Target, the bacterial protein YffB: MTELYGIRNCDTCKKARAWLETRGIAYRFHELRENGLDRPVLEEMERALGWESLLNRRSTTWRQLSETDRQDLTREKSLQLMLRFPTLIKRPVLVANDKIFAGFSPEQYQGIL

Starting nanobody: QVQLQESGGGLVQAGGSLRLSCTTSGRTSDIDILSWFRQAPGEEREFVGAILWSGDFIDYADSVKGRFTISRDNAKNTFYLQMNSLKTEDTAVYYCAALVGLSSDDGKPHPYWGQGTQVTVSS

In silico complex, binder last:
């Protein structure tokens, strides 16, 4: 089953969904703002991509964190932040065919799907 | 609700060109994606190309890349498919479609379809 994690109003997420919908590819969309993310799922993403790559430091959510929250990042601290604030996770995240990819690239989507 | 009407189909010789138009009306502010599909007799409906309503992203099926171009006239609520270097295998009924609801809270995207316009490419 193809899983896509993201935010409905995000332009990059809309591009990914457009690509999937127009090709008739079945997928399940997981809205991070509404539904959050379970730790085992986040850990799977982290194992594949690395916490530094997953963490969206350009997000509004990142800018709203306290100075203390942003300092001395480790794997575990970053996972805890992303569990508490799922909008810190880089988006969209595609999970399909035993592969995980963050962002949208038609070339990468074509290779995975 | 969104209504779509295609026009511009017809008979053309191989190597020739046609431009299809799709006029959108109704709740067009809800549209996320505009696309063209085609269906030849006895075949499944096939993706041709799509444009995000914002205009920032256009995608084409491999079979038409380099020959077909999608464009939009926002003032006329009209969406175009310019078809060049036409081949007999391009013969089909061409449909425009609008995908609505990617941003909606209900989370269920819904396609609206036009009635179709016949394109026939003869040798």
């Amino acid at each position: 089953m193809t899983e896509l994690y993201g935010i409905r109003n995000c332009d990059t997420c809309k591009k990914a969904r457009a690509w999937l919908e127009t090709r008739g590819i079945a997928y399940r969309f997981h809205e991070l703002r509404e539904n959050g993310l379970d730790r085992p799922v986040l850990e799977e993403m982290e194992r594949a991509l690395g916490w530094e790559s997953l963490l969206n430091r350009r997000s509004t959510t990142w800018r709203q964190l306290s100075e203390t929250d942003r300092q001395d990042l480790t794997r575990e601290k970053s996972l805890q932040l992303m569990l508490r604030f799922p909008t810190l996770i880089k988006r969209p995240v595609l999970v399909a065919n035993d592969k995980i990819f963050a962002g949208f690239s038609p070339e990468q989507y074509q290779g995975i799907l | 609700q969104v209504q779509l009407q295609e026009s511009g189909g017809g008979l053309v010789q191989a190597g020739g060109s046609l431009r299809l138009s799709c006029t959108t009306s109704g709740r067009t502010s809800d549209i996320d994606i505009l696309s063209w599909f085609r269906q030849a007799p006895g075949e499944e409906r096939e993706f041709v190309g799509a444009i995000l309503w914002s205009g920032d992203f256009i995608d084409y099926a491999d079979s038409v890349k380099g020959r077909f171009t999608i464009s939009r006239d926002n003032a006329k609520n009209t969406f175009y498919l310019q078809m060049n270097s036409l081949k007999t295998e391009d013969t089909a009924v061409y449909y425009c479609a609008a995908l609505v609801g990617l941003s909606s809270d209900d989370g269920k995207p819904h396609p609206y379809w036009g009635q179709g316009t016949q394109v026939t490419v003869s040798s």

The site on YffB was mostly helical, running from Asp11 through Lys14, Lys15, Arg17 and Ala18 to Glu21, Thr22 and Arg23, with loop residues such as Arg8 and Phe104 alongside. The nanobody met it with its three binding loops (CDRs) and part of its framework. Residues are numbered sequentially along each chain, without an antibody numbering scheme. Every structure and change in binding below was computed, and none was measured.

## Step 1: p.Leu102Glu

The predicted effect of p.Leu102Glu, in CDR3, was strongly negative. The starting leucine lay against target Arg17 and formed a backbone hydrogen bond with it. Glutamate might seem a natural partner for arginine, but the variant could not be placed reliably on the target.

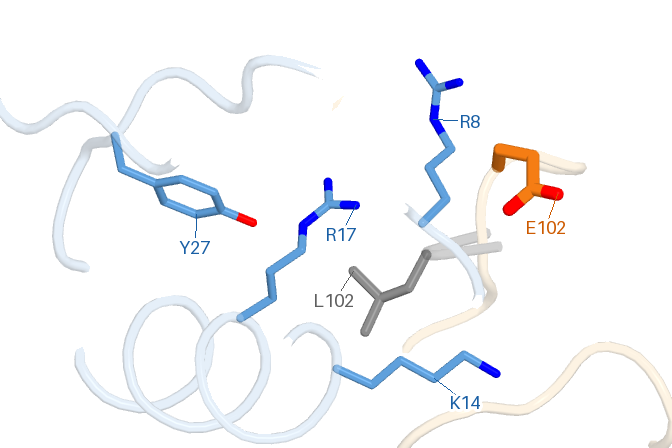
p.Leu102Glu laid onto the earlier pose, with the old side chain gray, the new one orange and target residues, including Arg17, blue. The close-ups each come from a single predicted structure, whose polar contacts are dashed; some don't hold up in repeat predictions, and the text doesn't count them.

## Step 2: p.Leu102Arg

With p.Leu102Arg, the modelled interaction became far weaker, and no dependable binding geometry emerged. Since both charges fared badly, the loss of leucine's hydrophobic contact with target Arg17 was a likelier cause than repulsion alone.

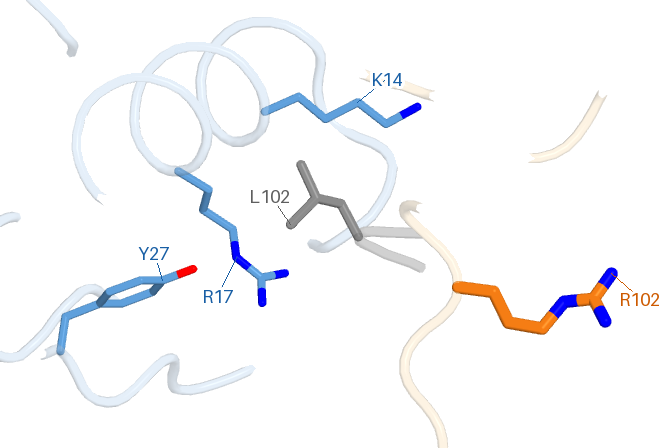
p.Leu102Arg laid onto the earlier pose, near target Lys14, Arg17 and Tyr27.

## Step 3: p.Leu102Asp

The mutation p.Leu102Asp was predicted to be severely damaging. Aspartate roughly shares leucine's branched outline, yet it gave no trustworthy complex, suggesting that shape was not enough. The starting design remained the current lead.

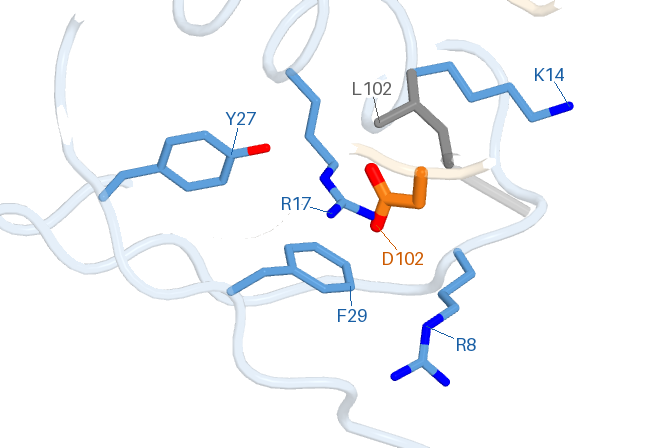
p.Leu102Asp laid onto the earlier pose, near target Arg17, Tyr27 and Phe29.

## Step 4: p.Phe57Trp

In CDR2, p.Phe57Trp strengthened the modelled interaction and entered the current lead. Phenylalanine had touched target Lys15, Phe104 and Pro106, while tryptophan kept only Lys15 and Phe104. Its broader ring may have covered the lysine's carbon chain and the neighbouring aromatic ring more fully.

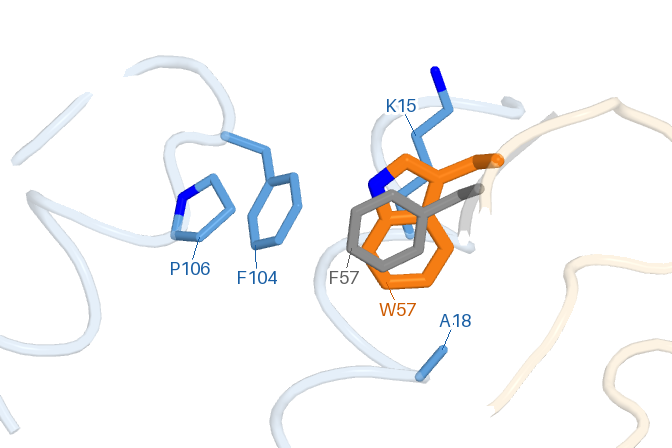
p.Phe57Trp with target Lys15, Phe104 and Pro106.

## Step 5: p.Ile33Val

The CDR1 mutation p.Ile33Val was predicted to be advantageous and was carried forward with Trp57. Both side chains rested on target Ala18. Elsewhere, binder Leu52 now reached target Lys14, and binder Trp57 reached target Trp19, so removing one carbon perhaps let CDR2 settle closer.

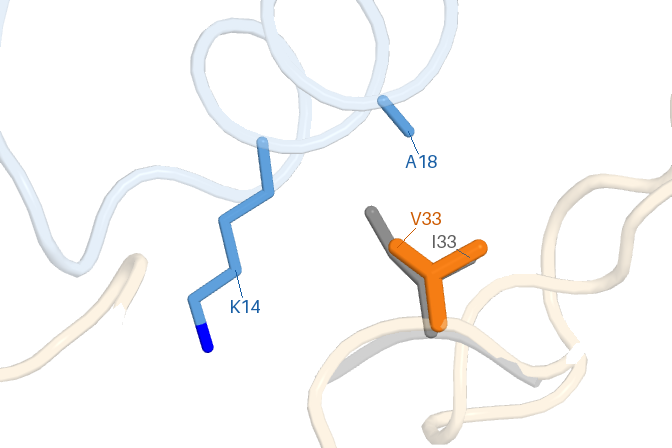
p.Ile33Val with target Lys14 and Ala18.

## Step 6: p.Leu102Asp

Repeated on the current lead, p.Leu102Asp again had a large negative predicted effect. No convincing arrangement replaced the one with leucine against target Arg17, and the changes in CDR1 and CDR2 did not compensate.

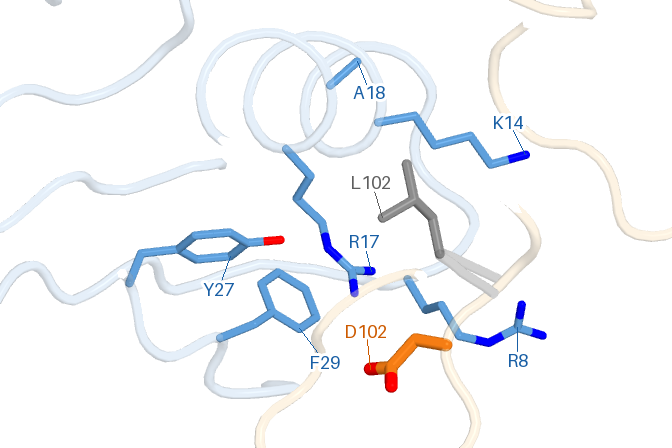
p.Leu102Asp with target Lys14, Arg17 and Ala18.

## Step 7: p.Leu102Glu

On the same background, p.Leu102Glu made the modelled interaction much weaker. Glutamate reaches farther than aspartate, but the complex was still too uncertain to show any pairing with target Arg17.

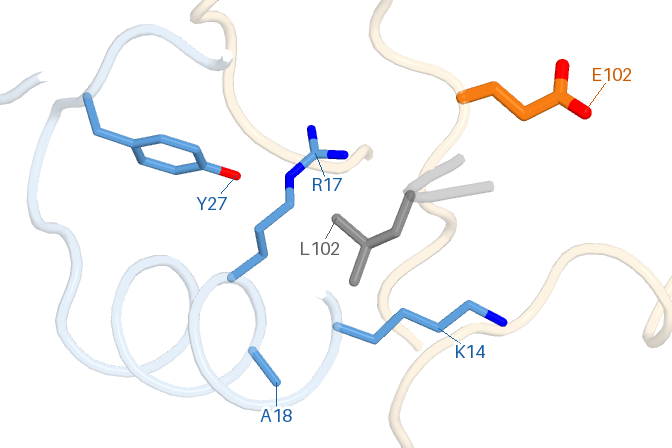
p.Leu102Glu laid onto the earlier pose, near target Arg17 and Ala18.

## Step 8: p.Trp57Tyr

The mutation p.Trp57Tyr was predicted to be tolerated, with no clear change, so tryptophan stayed. Tyrosine preserved the packing against target Lys15 and Phe104 but lost Trp19. An aromatic ring over the first two seemed to matter more than reaching the third.

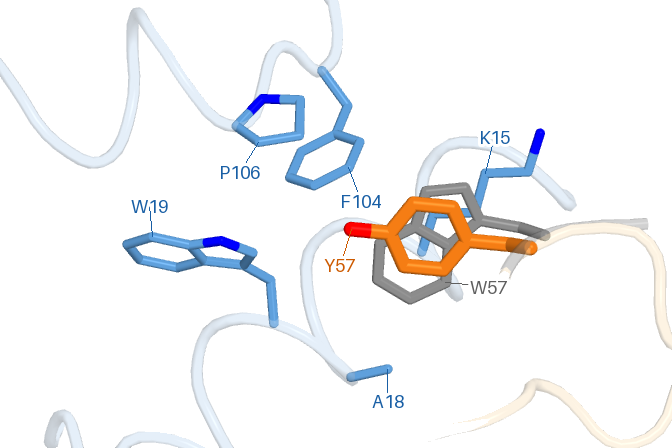
p.Trp57Tyr with target Lys15, Trp19 and Phe104.

## Step 9: p.Asp32Tyr

In CDR1, p.Asp32Tyr was predicted to be highly damaging. The aspartate, originally salt-bridged to target Lys14, only grazed it in the current lead. Tyrosine hydrogen-bonded to that lysine's backbone and pressed against target Lys14, Arg17 and Ala18. However, backbone hydrogen bonds from binder Leu102 to target Arg17 and binder Asp105 to target Arg8 disappeared. The bulky ring may have crowded CDR3.

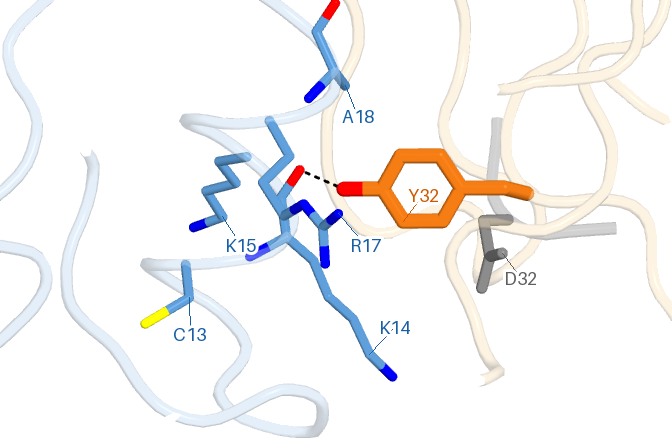
p.Asp32Tyr with target Lys14, Arg17 and Ala18.

## Step 10: p.Leu99Asn

The modelled interaction weakened sharply with p.Leu99Asn, in CDR3. Leucine's packing against target Glu21 gave way to a hydrogen bond, and the nanobody shifted. Binder Ser104 gained a backbone hydrogen bond to target Arg17, but it and Asp105 lost theirs to target Arg8, while binder Leu52 left target Lys15. Leucine probably helped hold the loop in place.

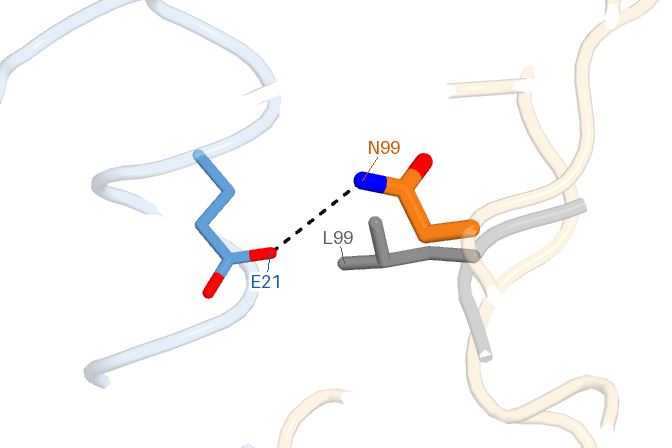
p.Leu99Asn with target Glu21.

## Step 11: p.Leu99Arg

For p.Leu99Arg, the predicted effect was negative. Arginine formed a salt bridge with target Glu21 but also brought its charge close to target Arg17, and binder Ser104 lost its backbone hydrogen bond to target Arg8. Neutral leucine apparently suited this patch of mixed charges better.

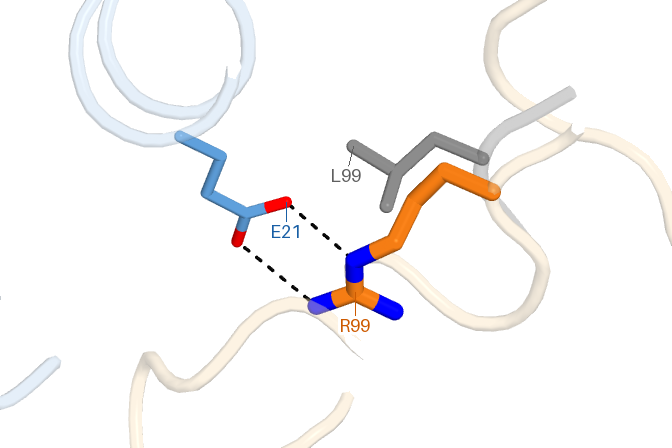
p.Leu99Arg with target Glu21.

## Step 12: p.Leu102Ser

The mutation p.Leu102Ser greatly weakened the modelled interaction and left the nanobody's placement uncertain. Serine is uncharged, so charge alone could not explain this position's sensitivity. It also offers little surface to replace leucine against target Arg17.

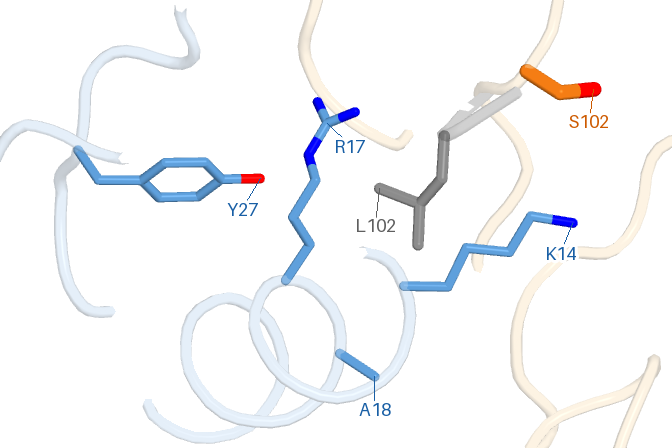
p.Leu102Ser laid onto the earlier pose, near target Arg17 and Tyr27.

## Step 13: p.Leu102Gln

A strongly negative predicted effect followed p.Leu102Gln, again without a reliable complex to inspect. Glutamine is neutral and closer to leucine in size, which pointed to hydrophobic character as the missing property beside target Arg17.

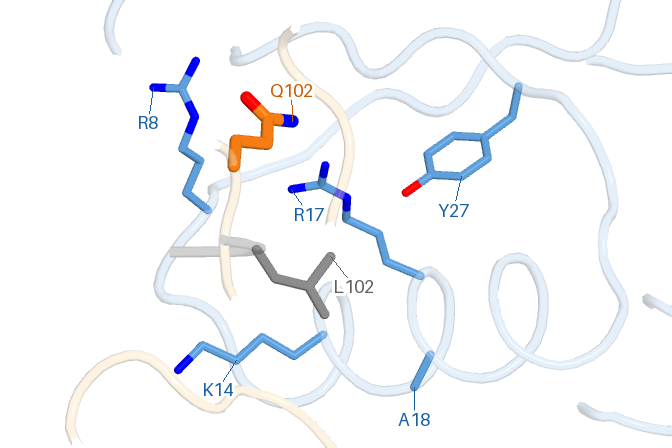
p.Leu102Gln laid onto the earlier pose, near target Lys14 and Arg17.

## Step 14: p.Trp57Asp

Back in CDR2, p.Trp57Asp was predicted to be very damaging. Ring packing on target Lys15, Trp19 and Phe104 was traded for a salt bridge to Lys15, near the like-charged target Asp11. The nanobody moved and made some new contacts, but lost those of binder Phe47, Asp59 and Leu102 noted in the current lead: packing on target Thr22, a salt bridge to Arg23 and the backbone hydrogen bond to Arg17, respectively. A charge pair seemed a poor substitute for the ring.

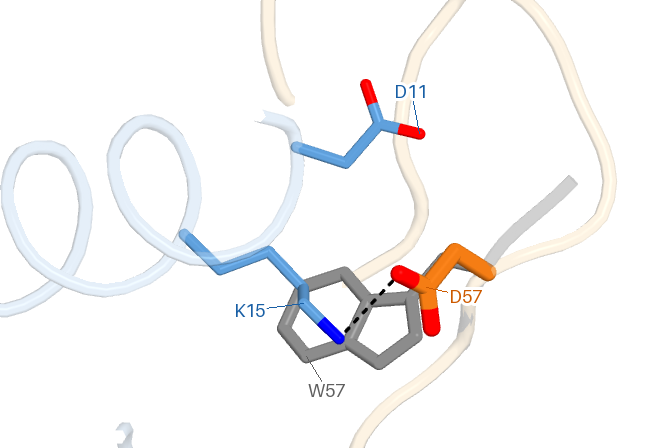
p.Trp57Asp near target Asp11 and Lys15, with the old binder laid onto the new pose.

## Step 15: p.Leu52Asp

With p.Leu52Asp, also in CDR2, the modelled interaction got far weaker. Leucine had covered target Lys14 and Lys15, whereas aspartate scarcely reached Lys15. Binder Asp56 and Asp59 picked up contacts, but binder Phe37 left target Thr22, and CDR3 lost its backbone hydrogen bonds to target Arg8. The lysines appeared to serve here as a packing surface.

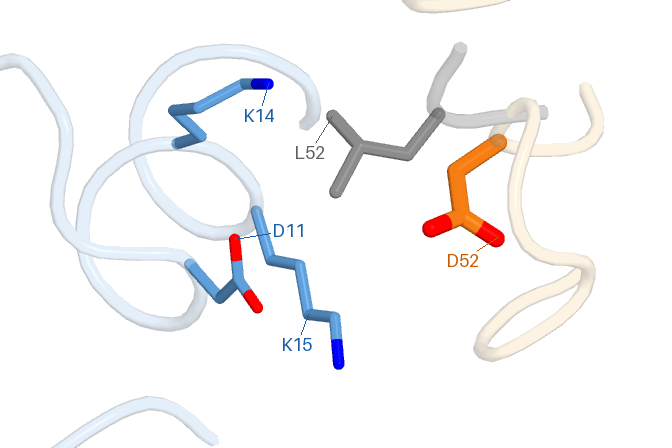
p.Leu52Asp with target Asp11, Lys14 and Lys15.

## Step 16: p.Gly107Trp

The predicted effect of p.Gly107Trp, in CDR3, was about neutral, and glycine was retained. Its backbone hydrogen bond to target Arg17 vanished, and tryptophan found no lasting partner. Binder Asp105 swapped its backbone hydrogen bond to target Arg8 for a salt bridge, while binder Trp57 lost target Trp19. These changes may have cancelled out.

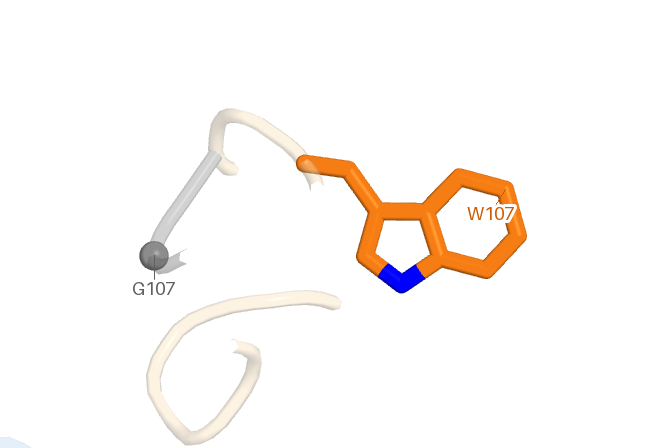
p.Gly107Trp, with the old binder laid onto the new pose and no target residue close enough to draw.

## Step 17: p.Ser103Tyr

In CDR3, p.Ser103Tyr had a positive predicted effect and joined the current lead. Serine had hydrogen-bonded to target Lys14; tyrosine bonded to its backbone and also packed against it. Binder Leu102 added contacts with target Ala18 and Glu21, and binder Asp105 gained a salt bridge to target Arg8. This closer CDR3 fit seemingly outweighed binder Val33 leaving target Ala18 and binder Leu52 leaving both lysines.

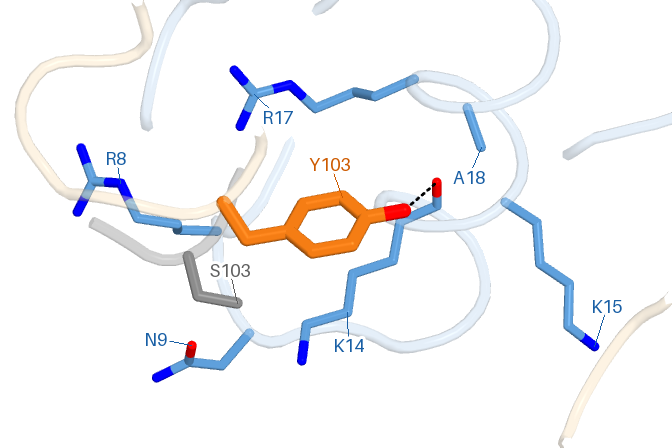
p.Ser103Tyr with target Arg8, Lys14, Arg17 and Ala18.

## What the predictions favored

The best design combined p.Ile33Val, p.Phe57Trp and p.Ser103Tyr. Its modelled interaction was far stronger than the starting one, and its interface was predicted with confidence.

Final nanobody: QVQLQESGGGLVQAGGSLRLSCTTSGRTSDIDVLSWFRQAPGEEREFVGAILWSGDWIDYADSVKGRFTISRDNAKNTFYLQMNSLKTEDTAVYYCAALVGLYSDDGKPHPYWGQGTQVTVSS

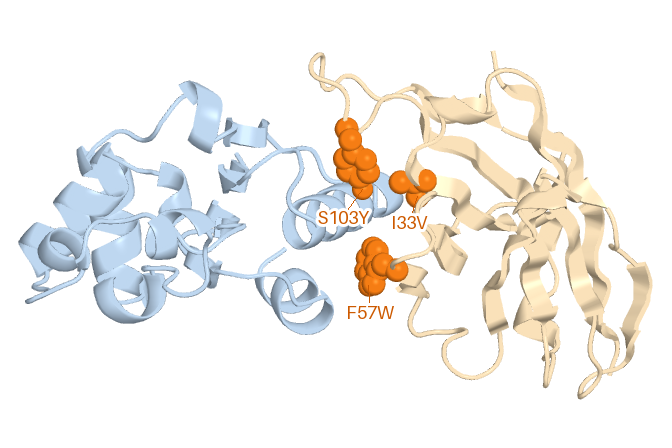
The final complex, with the target pale blue, the binder pale orange and side chains changed from the start as orange spheres.

The predictions favored a binder that laid nonpolar side chains along the target's long, charged ones. In CDR3, that meant Leu102 against target Arg17, Ala18 and Glu21, Leu99 against target Glu21, and Tyr103 both packing and hydrogen-bonding at target Lys14. In CDR2, position 57 did best with tryptophan or tyrosine over target Lys15 and Phe104. In CDR1, valine was preferred to isoleucine at 33. Binder Phe47 on target Thr22 and Arg23, and salt bridges from binder Asp59 and Asp105 to target Arg23 and Arg8, completed the interface, though these positions were never varied.

The predictions disfavored polar or charged replacements at binder positions 99 and 102, aspartate at 52 or 57, and a bulky tyrosine at 32. A new salt bridge or hydrogen bond did not make up for removing a well-placed hydrophobic side chain.